User: The target is an ATP/GTP-binding protein from Streptomyces.

Target sequence: MLLEGPAVVSPTAAGTYMVGVPVWMWVRQGQTTWGPNSASASAGGITVRATATVSRVVWSMGDGSSVTCTGPGTPYTASRGMADSPDCGHRFKATSAGGPGGRYQGTATSKWDIDWAVTGSGQTGQLTEVRQSAFTVAVGEIQVVGQ

Starting antibody Fv, numbered sequentially along each chain: VH: EVQLQQSGPELVQPGASVKISCKTSGYPFEYYIMHWVKQSHGKSLEWIGGIRPYTGFISYKQSFKDKATLTVDKSSSTAYMELNSLTSEDSAVYYCATGDLIYWGQGTLVTVSA VL: DILLTQSPAILSVSPGERVSFSCRASQSVGNELHWFQQRINGSPRLLIEYASKLASGIPSRFSGSGSGTDFTLTINSVESEDIADYYCQQSKQYPNTFGSGTKLEIK

Co-folded model of the target and the binder:
Amino acid sequence: MLLEGPAVVSPTAAGTYMVGVPVWMWVRQGQTTWGPNSASASAGGITVRATATVSRVVWSMGDGSSVTCTGPGTPYTASRGMADSPDCGHRFKATSAGGPGGRYQGTATSKWDIDWAVTGSGQTGQLTEVRQSAFTVAVGEIQVVGQ
Amino acid sequence: EVQLQQSGPELVQPGASVKISCKTSGYPFEYYIMHWVKQSHGKSLEWIGGIRPYTGFISYKQSFKDKATLTVDKSSSTAYMELNSLTSEDSAVYYCATGDLIYWGQGTLVTVSA
Amino acid sequence: DILLTQSPAILSVSPGERVSFSCRASQSVGNELHWFQQRINGSPRLLIEYASKLASGIPSRFSGSGSGTDFTLTINSVESEDIADYYCQQSKQYPNTFGSGTKLEIK
Repeated sequence: MLLEGPAVVSPTAAGTYMVGVPVWMWVRQGQTTWGPNSASASAGGITVRATATVSRVVWSMGDGSSVTCTGPGTPYTASRGMADSPDCGHRFKATSAGGPGGRYQGTATSKWDIDWAVTGSGQTGQLTEVRQSAFTVAVGEIQVVGQ
Repeated sequence: EVQLQQSGPELVQPGASVKISCKTSGYPFEYYIMHWVKQSHGKSLEWIGGIRPYTGFISYKQSFKDKATLTVDKSSSTAYMELNSLTSEDSAVYYCATGDLIYWGQGTLVTVSA
Repeated sequence: DILLTQSPAILSVSPGERVSFSCRASQSVGNELHWFQQRINGSPRLLIEYASKLASGIPSRFSGSGSGTDFTLTINSVESEDIADYYCQQSKQYPNTFGSGTKLEIK
């Protein structure tokens, strides 16, 4: 069973965010990046079936902050303006100019919950796994320059 | 804010059944296992079982397999536990808990009259 | 089933003292051992997850240590609000199990 890190859609590497603007973090809900993802294996007449789902994503934003989100996040739309994300968001307090390529280096770490059951014995259990995806985000300021 | 609101206390006769509800809000109900836990007076906590709404996965502790039935209603974000064939040994406070046991309901007192 | 044995059953201390709670598992649980506080008439409250990670909103006077079969919860300076029962719980396998609890009293 293949378990991957989050399919990060936002923050996007395209373009530049501004200091103080709400960033809405969210991920695509694919089978191998969010679940459910199921597999079974058999040996010696024993079959184990497992189903994996993501229950939380920990966002290390690259500015020293960390945000824990319990769902996939909400996609941003322009009609939301300056509103904070209802479920998974962040506002940067400083530009990313000092970082590699002028960007914060972030990670999104998903916690996979794996429910398993042994056919025939009724035995069940849970395991956890983590998977990580990297992302970068450029954060700048509007500089007002005299004319 | 996350809330798990359980149904109120139950006073029942031996042999009856009771169905406890656990209504949730402020939390992605489908993604976490809802656990149910028993606490008899003056005793420790005992895991009954759990149900993950997203997948329908259910697991019971063996001693509760014929005592408890766990269900969910995803449309109302509500979990249920039904206890059947009640005896005085079933008198306890019952909790629902989720979010990797971060979030707990307030408990439901079940009293089975002798 | 994995048995969790807590000792002692009762701890009686003065405010400001350092106190430690012991939990021993009948087989290895790795780091999947968690600590809960339960005040009188309250629901359990997560203090420490995964042996040593302080849960959100929990005062820094609480800490956890250990791995495998032997685990410790420590309060480095007990406050009156810490009067409660304390439970360890393992999530390594189903059925999940709780320890018998340790009652903290202030003398």

Model: Every structure and outcome here is a computed prediction, with no lab measurement behind it.

User: Does replacing VH Arg52 with Asp and VH Tyr54 with Phe improve the fit?

Model: No, predicted binding worsens sharply, and no reliable pose emerges. Arg52 forms salt bridges with target Asp113 and Asp115, which Asp would probably repel. Phe lacks the hydroxyl that likely bonds Tyr54 to the target's Gly35 backbone. Either change could be responsible.

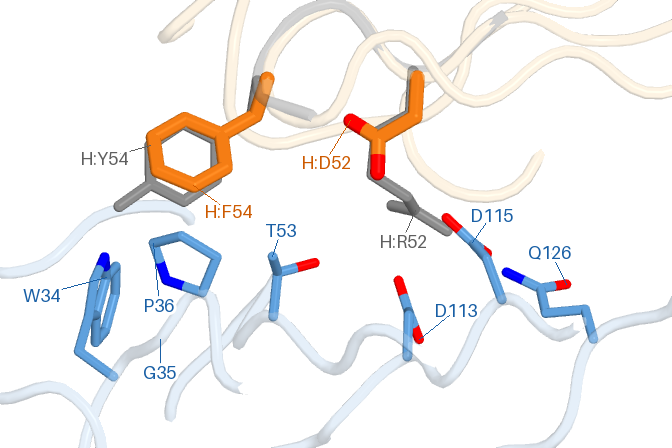
VH Arg52 to Asp and Tyr54 to Phe, overlaid on the earlier pose near target Gly35, Asp113 and Asp115, with old side chains gray, new ones orange and target residues blue. Each close-up shows one of several predicted models, with close polar atoms joined by dashes; the text follows the consensus of the predictions, so the two can differ.

User: Verdict on VL Glu49 to Tyr?

Model: Strongly detrimental in the prediction, which cannot place the antibody with confidence. This framework glutamate pairs with target Arg56, and a bulky, neutral ring may both remove that attraction and crowd the site.

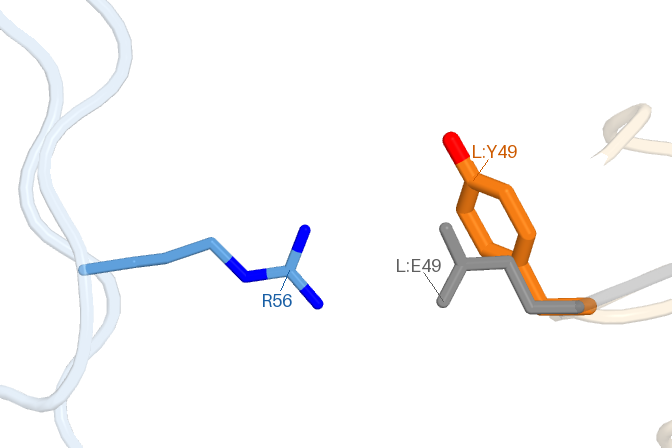
VL Glu49 to Tyr, overlaid on the earlier pose beside target Arg56.

User: After VH Phe57 to Lys, does the antibody attach better?

Model: No, it is predicted to attach far less well, with no dependable pose. Phe57, in CDR-H2, rests against target Asp115 and Thr124. Lysine might seem suited to the aspartate, but the ring's broad surface apparently matters more.

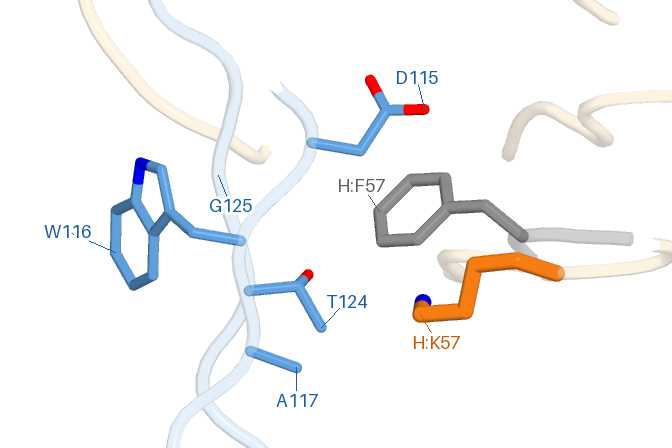
VH Phe57 to Lys, overlaid on the earlier pose near target Asp115 and Thr124.

User: Does VH Pro28 to Thr with VH Asp100 to Leu improve complementarity?

Model: No, modelled binding worsens greatly and the pose becomes uncertain. Pro28 touches target Thr70, while Asp100 in CDR-H3 bridges to target Arg56 and Lys111. Losing those charge pairs is a plausible cause, though neither replacement is tested alone.

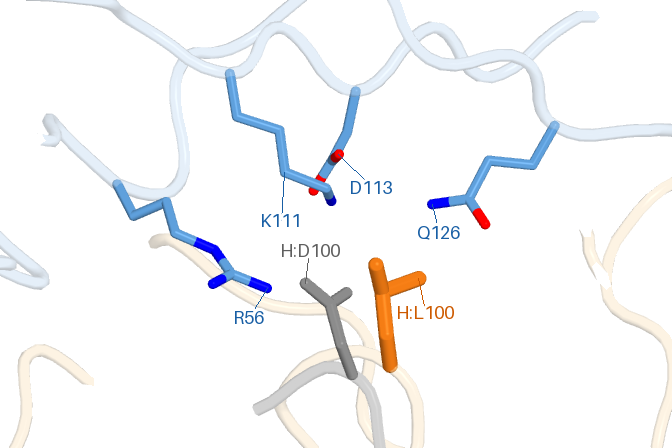
VH Asp100 to Leu, overlaid on the earlier pose near target Arg56 and Lys111.

User: What is the verdict on VH Tyr32 to Arg?

Model: Beneficial, as predicted, so this becomes the current lead. Arginine keeps tyrosine's hydrogen bond to the target's Ser55 backbone and shifts its packing from Thr70 to Arg56. VL Tyr94 also gains a hydrogen bond to target Gln126. With two positive charges now close together, the local contacts don't readily explain the gain.

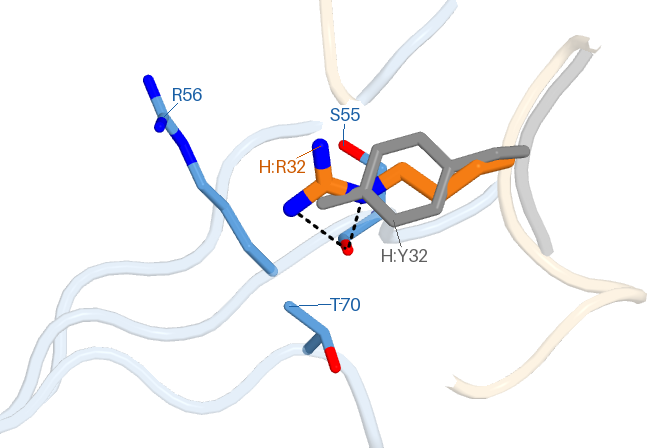
VH Tyr32 to Arg beside target Ser55, Arg56 and Thr70.

User: Does it attach better after VH Arg32 to Ser and VL Glu32 to Lys?

Model: Yes, far better by prediction, and both carry forward. Serine only grazes target Ser55 and Thr70, giving up the backbone bond but ending the like-charge encounter with Arg56. VL Lys32 hydrogen-bonds to target Thr128, where glutamate had no lasting contact. Either or both could help.

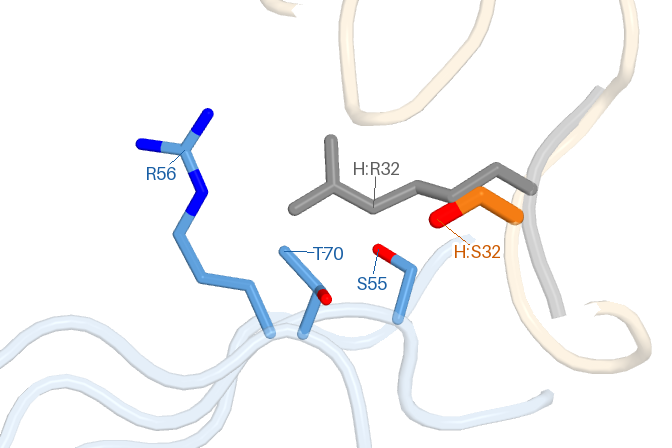
VH Arg32 to Ser near target Ser55, Arg56 and Thr70.

User: Does VH Phe57 to Ile improve the interface?

Model: No, predicted binding worsens. Isoleucine still meets target Asp115 but trades Thr124 for Thr51. A branched side chain may cover this strand surface less well than a flat ring.

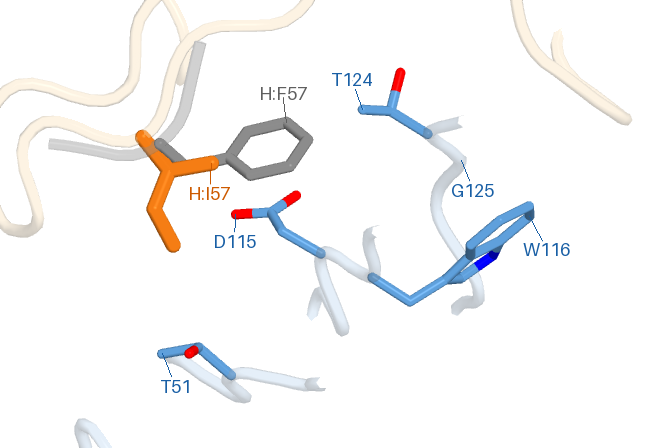
VH Phe57 to Ile near target Thr51, Asp115 and Thr124.

User: Verdict on VH Pro28 to Arg?

Model: Beneficial in the model, and this is now the current lead. Proline touches only target Gly71. Arginine lies along Thr70 and Gly71, bonds through its backbone to Thr70 and reaches Asp87 for a salt bridge, probably anchoring CDR-H1 to these target loops. The gain comes despite VL Glu49 losing its bridge to target Arg56, so that pair appears dispensable here.

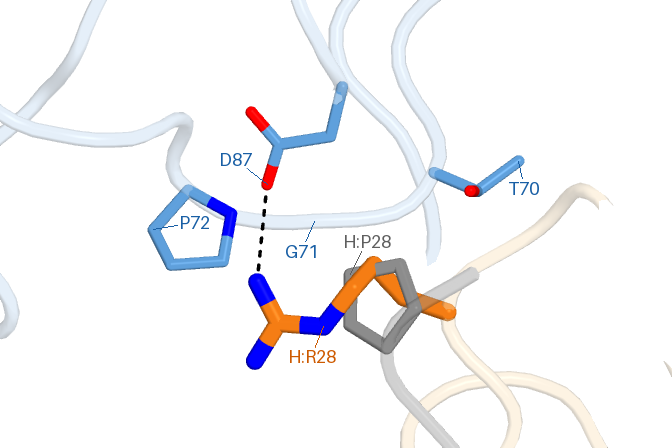
VH Pro28 to Arg near target Thr70, Gly71 and Asp87.

User: With VH Ser59 to Trp and VL Tyr94 to Trp, does it attach better?

Model: No, much less well in the prediction. Trp59 leans on target Asp115 and loses serine's hydrogen bond to Thr124. Trp94 still touches target Gly125 and Gln126, but loses Thr124 and the bond to Gln126. VH Arg28 also slips off target Thr70, suggesting that the added bulk shifts the antibody.

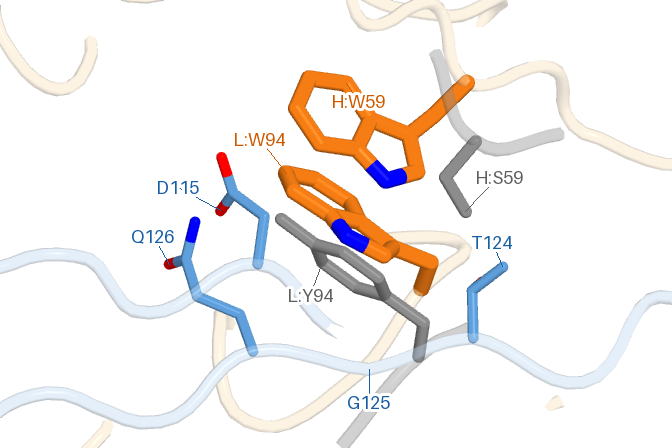
VH Ser59 to Trp and VL Tyr94 to Trp near target Asp115, Thr124 and Gln126.

User: Does VH Phe57 to Ile improve the fit of the current lead, which has Arg28?

Model: No, predicted binding is about unchanged, so Phe stays. Isoleucine again swaps target Thr124 for Thr51. Its earlier penalty apparently depends on context, and these contacts don't show why.

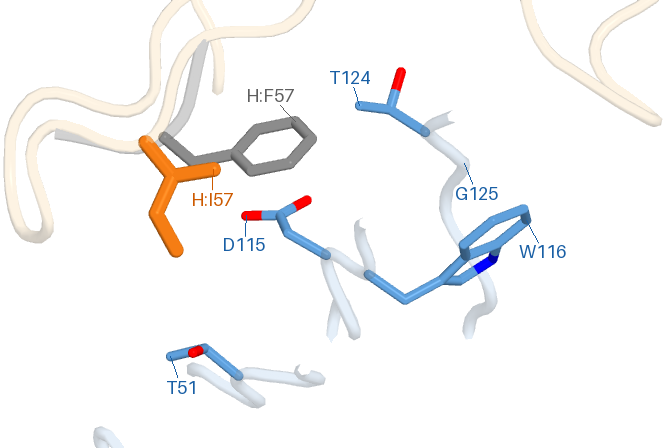
VH Phe57 to Ile beside target Thr51, Asp115 and Thr124.

User: Verdict on VH Arg28 to Asp with VH Arg52 to Phe?

Model: Heavily detrimental by prediction, with no trustworthy pose. Asp28 would face target Asp87 with a like charge, and Phe52 cannot form salt bridges with target Asp113 and Asp115. Their shares of the loss can't be separated.

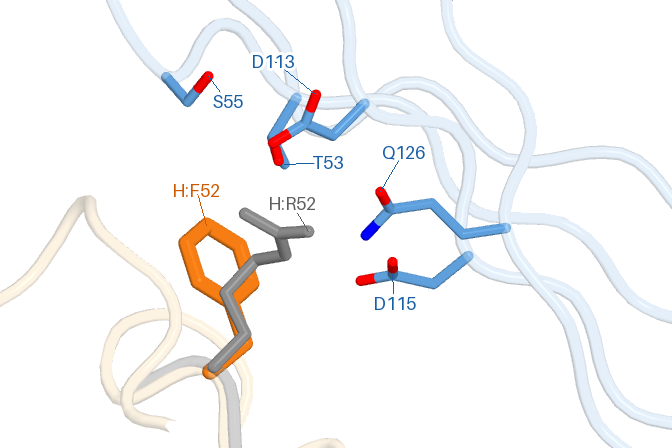
VH Arg52 to Phe, overlaid on the earlier pose near target Asp113 and Asp115.

User: Does it attach better after VH Arg52 to His?

Model: No, it is expected to attach far less well. Histidine hydrogen-bonds to target Thr53 but loses both aspartate bridges, and VH Arg28 and Tyr54 lose their bonds to target Thr70 and Gly35. Histidine is shorter and mostly neutral, so this lone replacement suggests the site needs arginine's reach and charge.

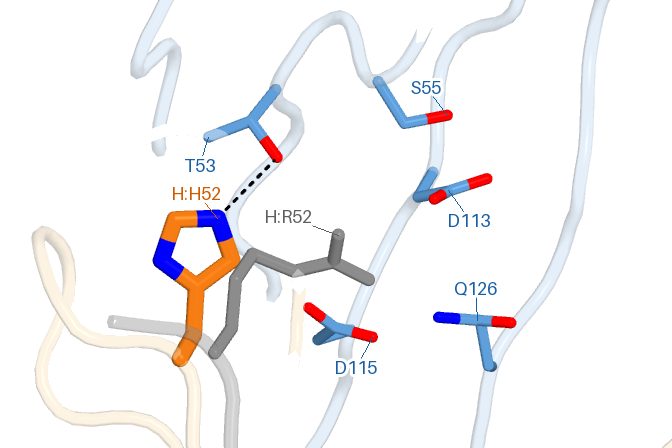
VH Arg52 to His near target Thr53, Asp113 and Asp115.

User: Does VH Ser32 to Arg with VH Phe57 to Arg improve complementarity?

Model: No, computed binding worsens sharply, without a credible pose. Ser32 only brushes target Ser55, while Phe57 covers Asp115 and Thr124. Arg32 is tolerated in an earlier lead and Lys57 is not, so suspicion falls on the charge at 57, without proof.

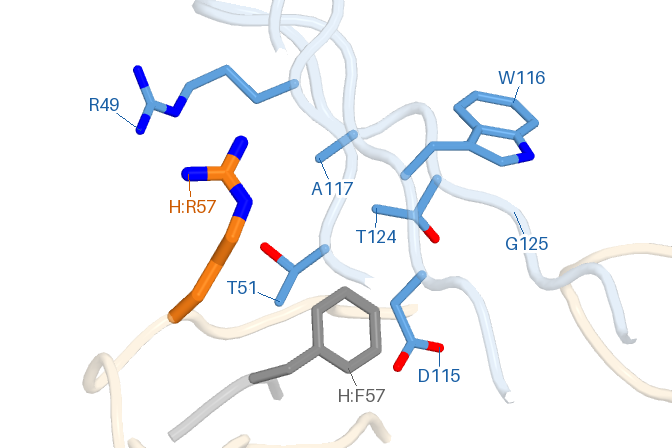
VH Phe57 to Arg near target Asp115, Trp116 and Thr124.

User: And the verdict on VH Arg28 to His with VH Phe57 to Tyr?

Model: Neutral in the prediction, so the current lead stands. His28 keeps the contacts with target Thr70 and Gly71 and meets Asp87 with a hydrogen bond instead of a salt bridge. Tyr57 keeps the ring's packing and adds bonds to the target backbone at Trp116 and Gly125. Both may be harmless, or they may offset each other.

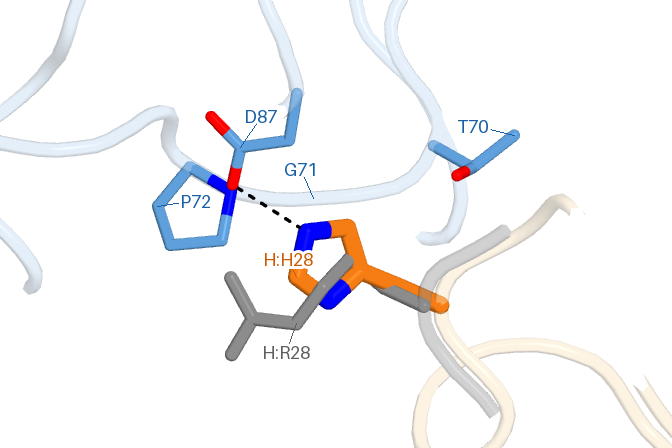
VH Arg28 to His near target Thr70, Gly71 and Asp87.

User: After VH Arg52 to Phe and VH Phe57 to Ile, does it attach better?

Model: No, far less well in the model, which finds no convincing pose. Ile57 alone is neutral in this lead, pointing to Phe52 and the loss of arginine's bridges to target Asp113 and Asp115.

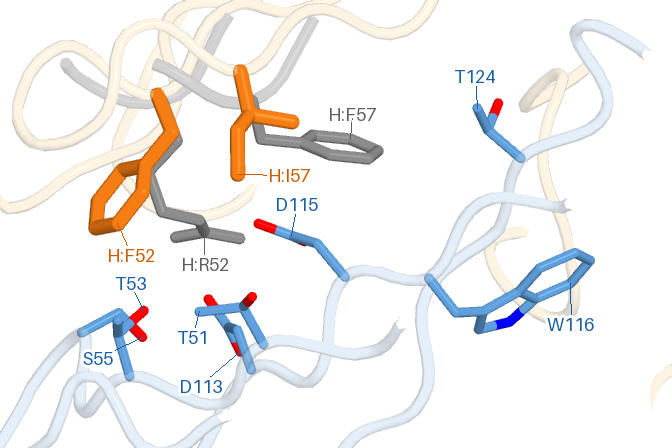
VH Arg52 to Phe and Phe57 to Ile, overlaid on the earlier pose near target Asp113, Asp115 and Thr124.

User: Does VL Tyr50 to Asp improve the fit?

Model: No, predicted binding is essentially unchanged, and Tyr stays. This CDR-L2 residue just skims target Lys111. Aspartate offers the opposite charge but makes no lasting contact, perhaps because it is too short.

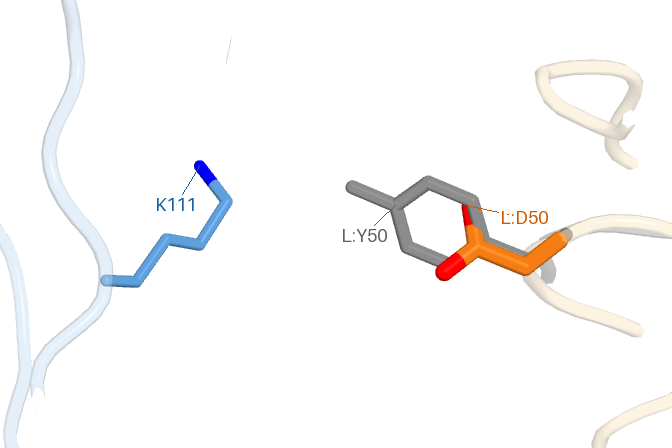
VL Tyr50 to Asp near target Lys111.

User: Which design comes out best?

Model: The lead from round eight, carrying VH Pro28 to Arg, VH Tyr32 to Ser and VL Glu32 to Lys. It is predicted to bind far better than the start, with a confidently modelled interface.

Its sequence: VH: EVQLQQSGPELVQPGASVKISCKTSGYRFEYSIMHWVKQSHGKSLEWIGGIRPYTGFISYKQSFKDKATLTVDKSSSTAYMELNSLTSEDSAVYYCATGDLIYWGQGTLVTVSA VL: DILLTQSPAILSVSPGERVSFSCRASQSVGNKLHWFQQRINGSPRLLIEYASKLASGIPSRFSGSGSGTDFTLTINSVESEDIADYYCQQSKQYPNTFGSGTKLEIK

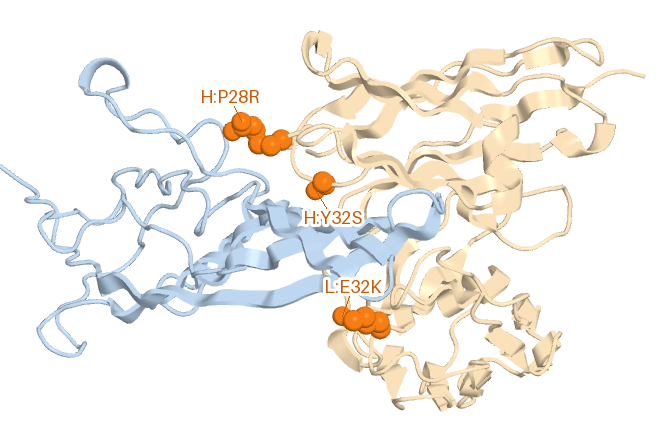
The final complex, with the target pale blue, the antibody pale orange and side chains that differ from the start as orange spheres.

User: What does this target want from a binder?

Model: The predictions favor matched charges on its strands. The clearest case is VH Arg52 against target Asp113 and Asp115, since every variant lacking it fares far worse. VH Asp100 against target Arg56 and Lys111 also looks worth keeping, though it is only changed in a pair.

At VH 28 they favor arginine, or possibly histidine, reaching target Asp87. VH 57 suits an aromatic ring over target Asp115 and Thr124, with isoleucine tolerated in one context. VH Tyr54, VH Ser59 and VL Tyr94 supply hydrogen bonds to target Gly35, Thr124 and Gln126. Serine at VH 32 and lysine at VL 32 are favored together, although the lysine's bond to target Thr128 is not among the final design's main contacts.

They argue against neutral or acidic residues at VH 52, positive charge at VH 57, tyrosine at VL 49, and paired tryptophans at VH 59 and VL 94.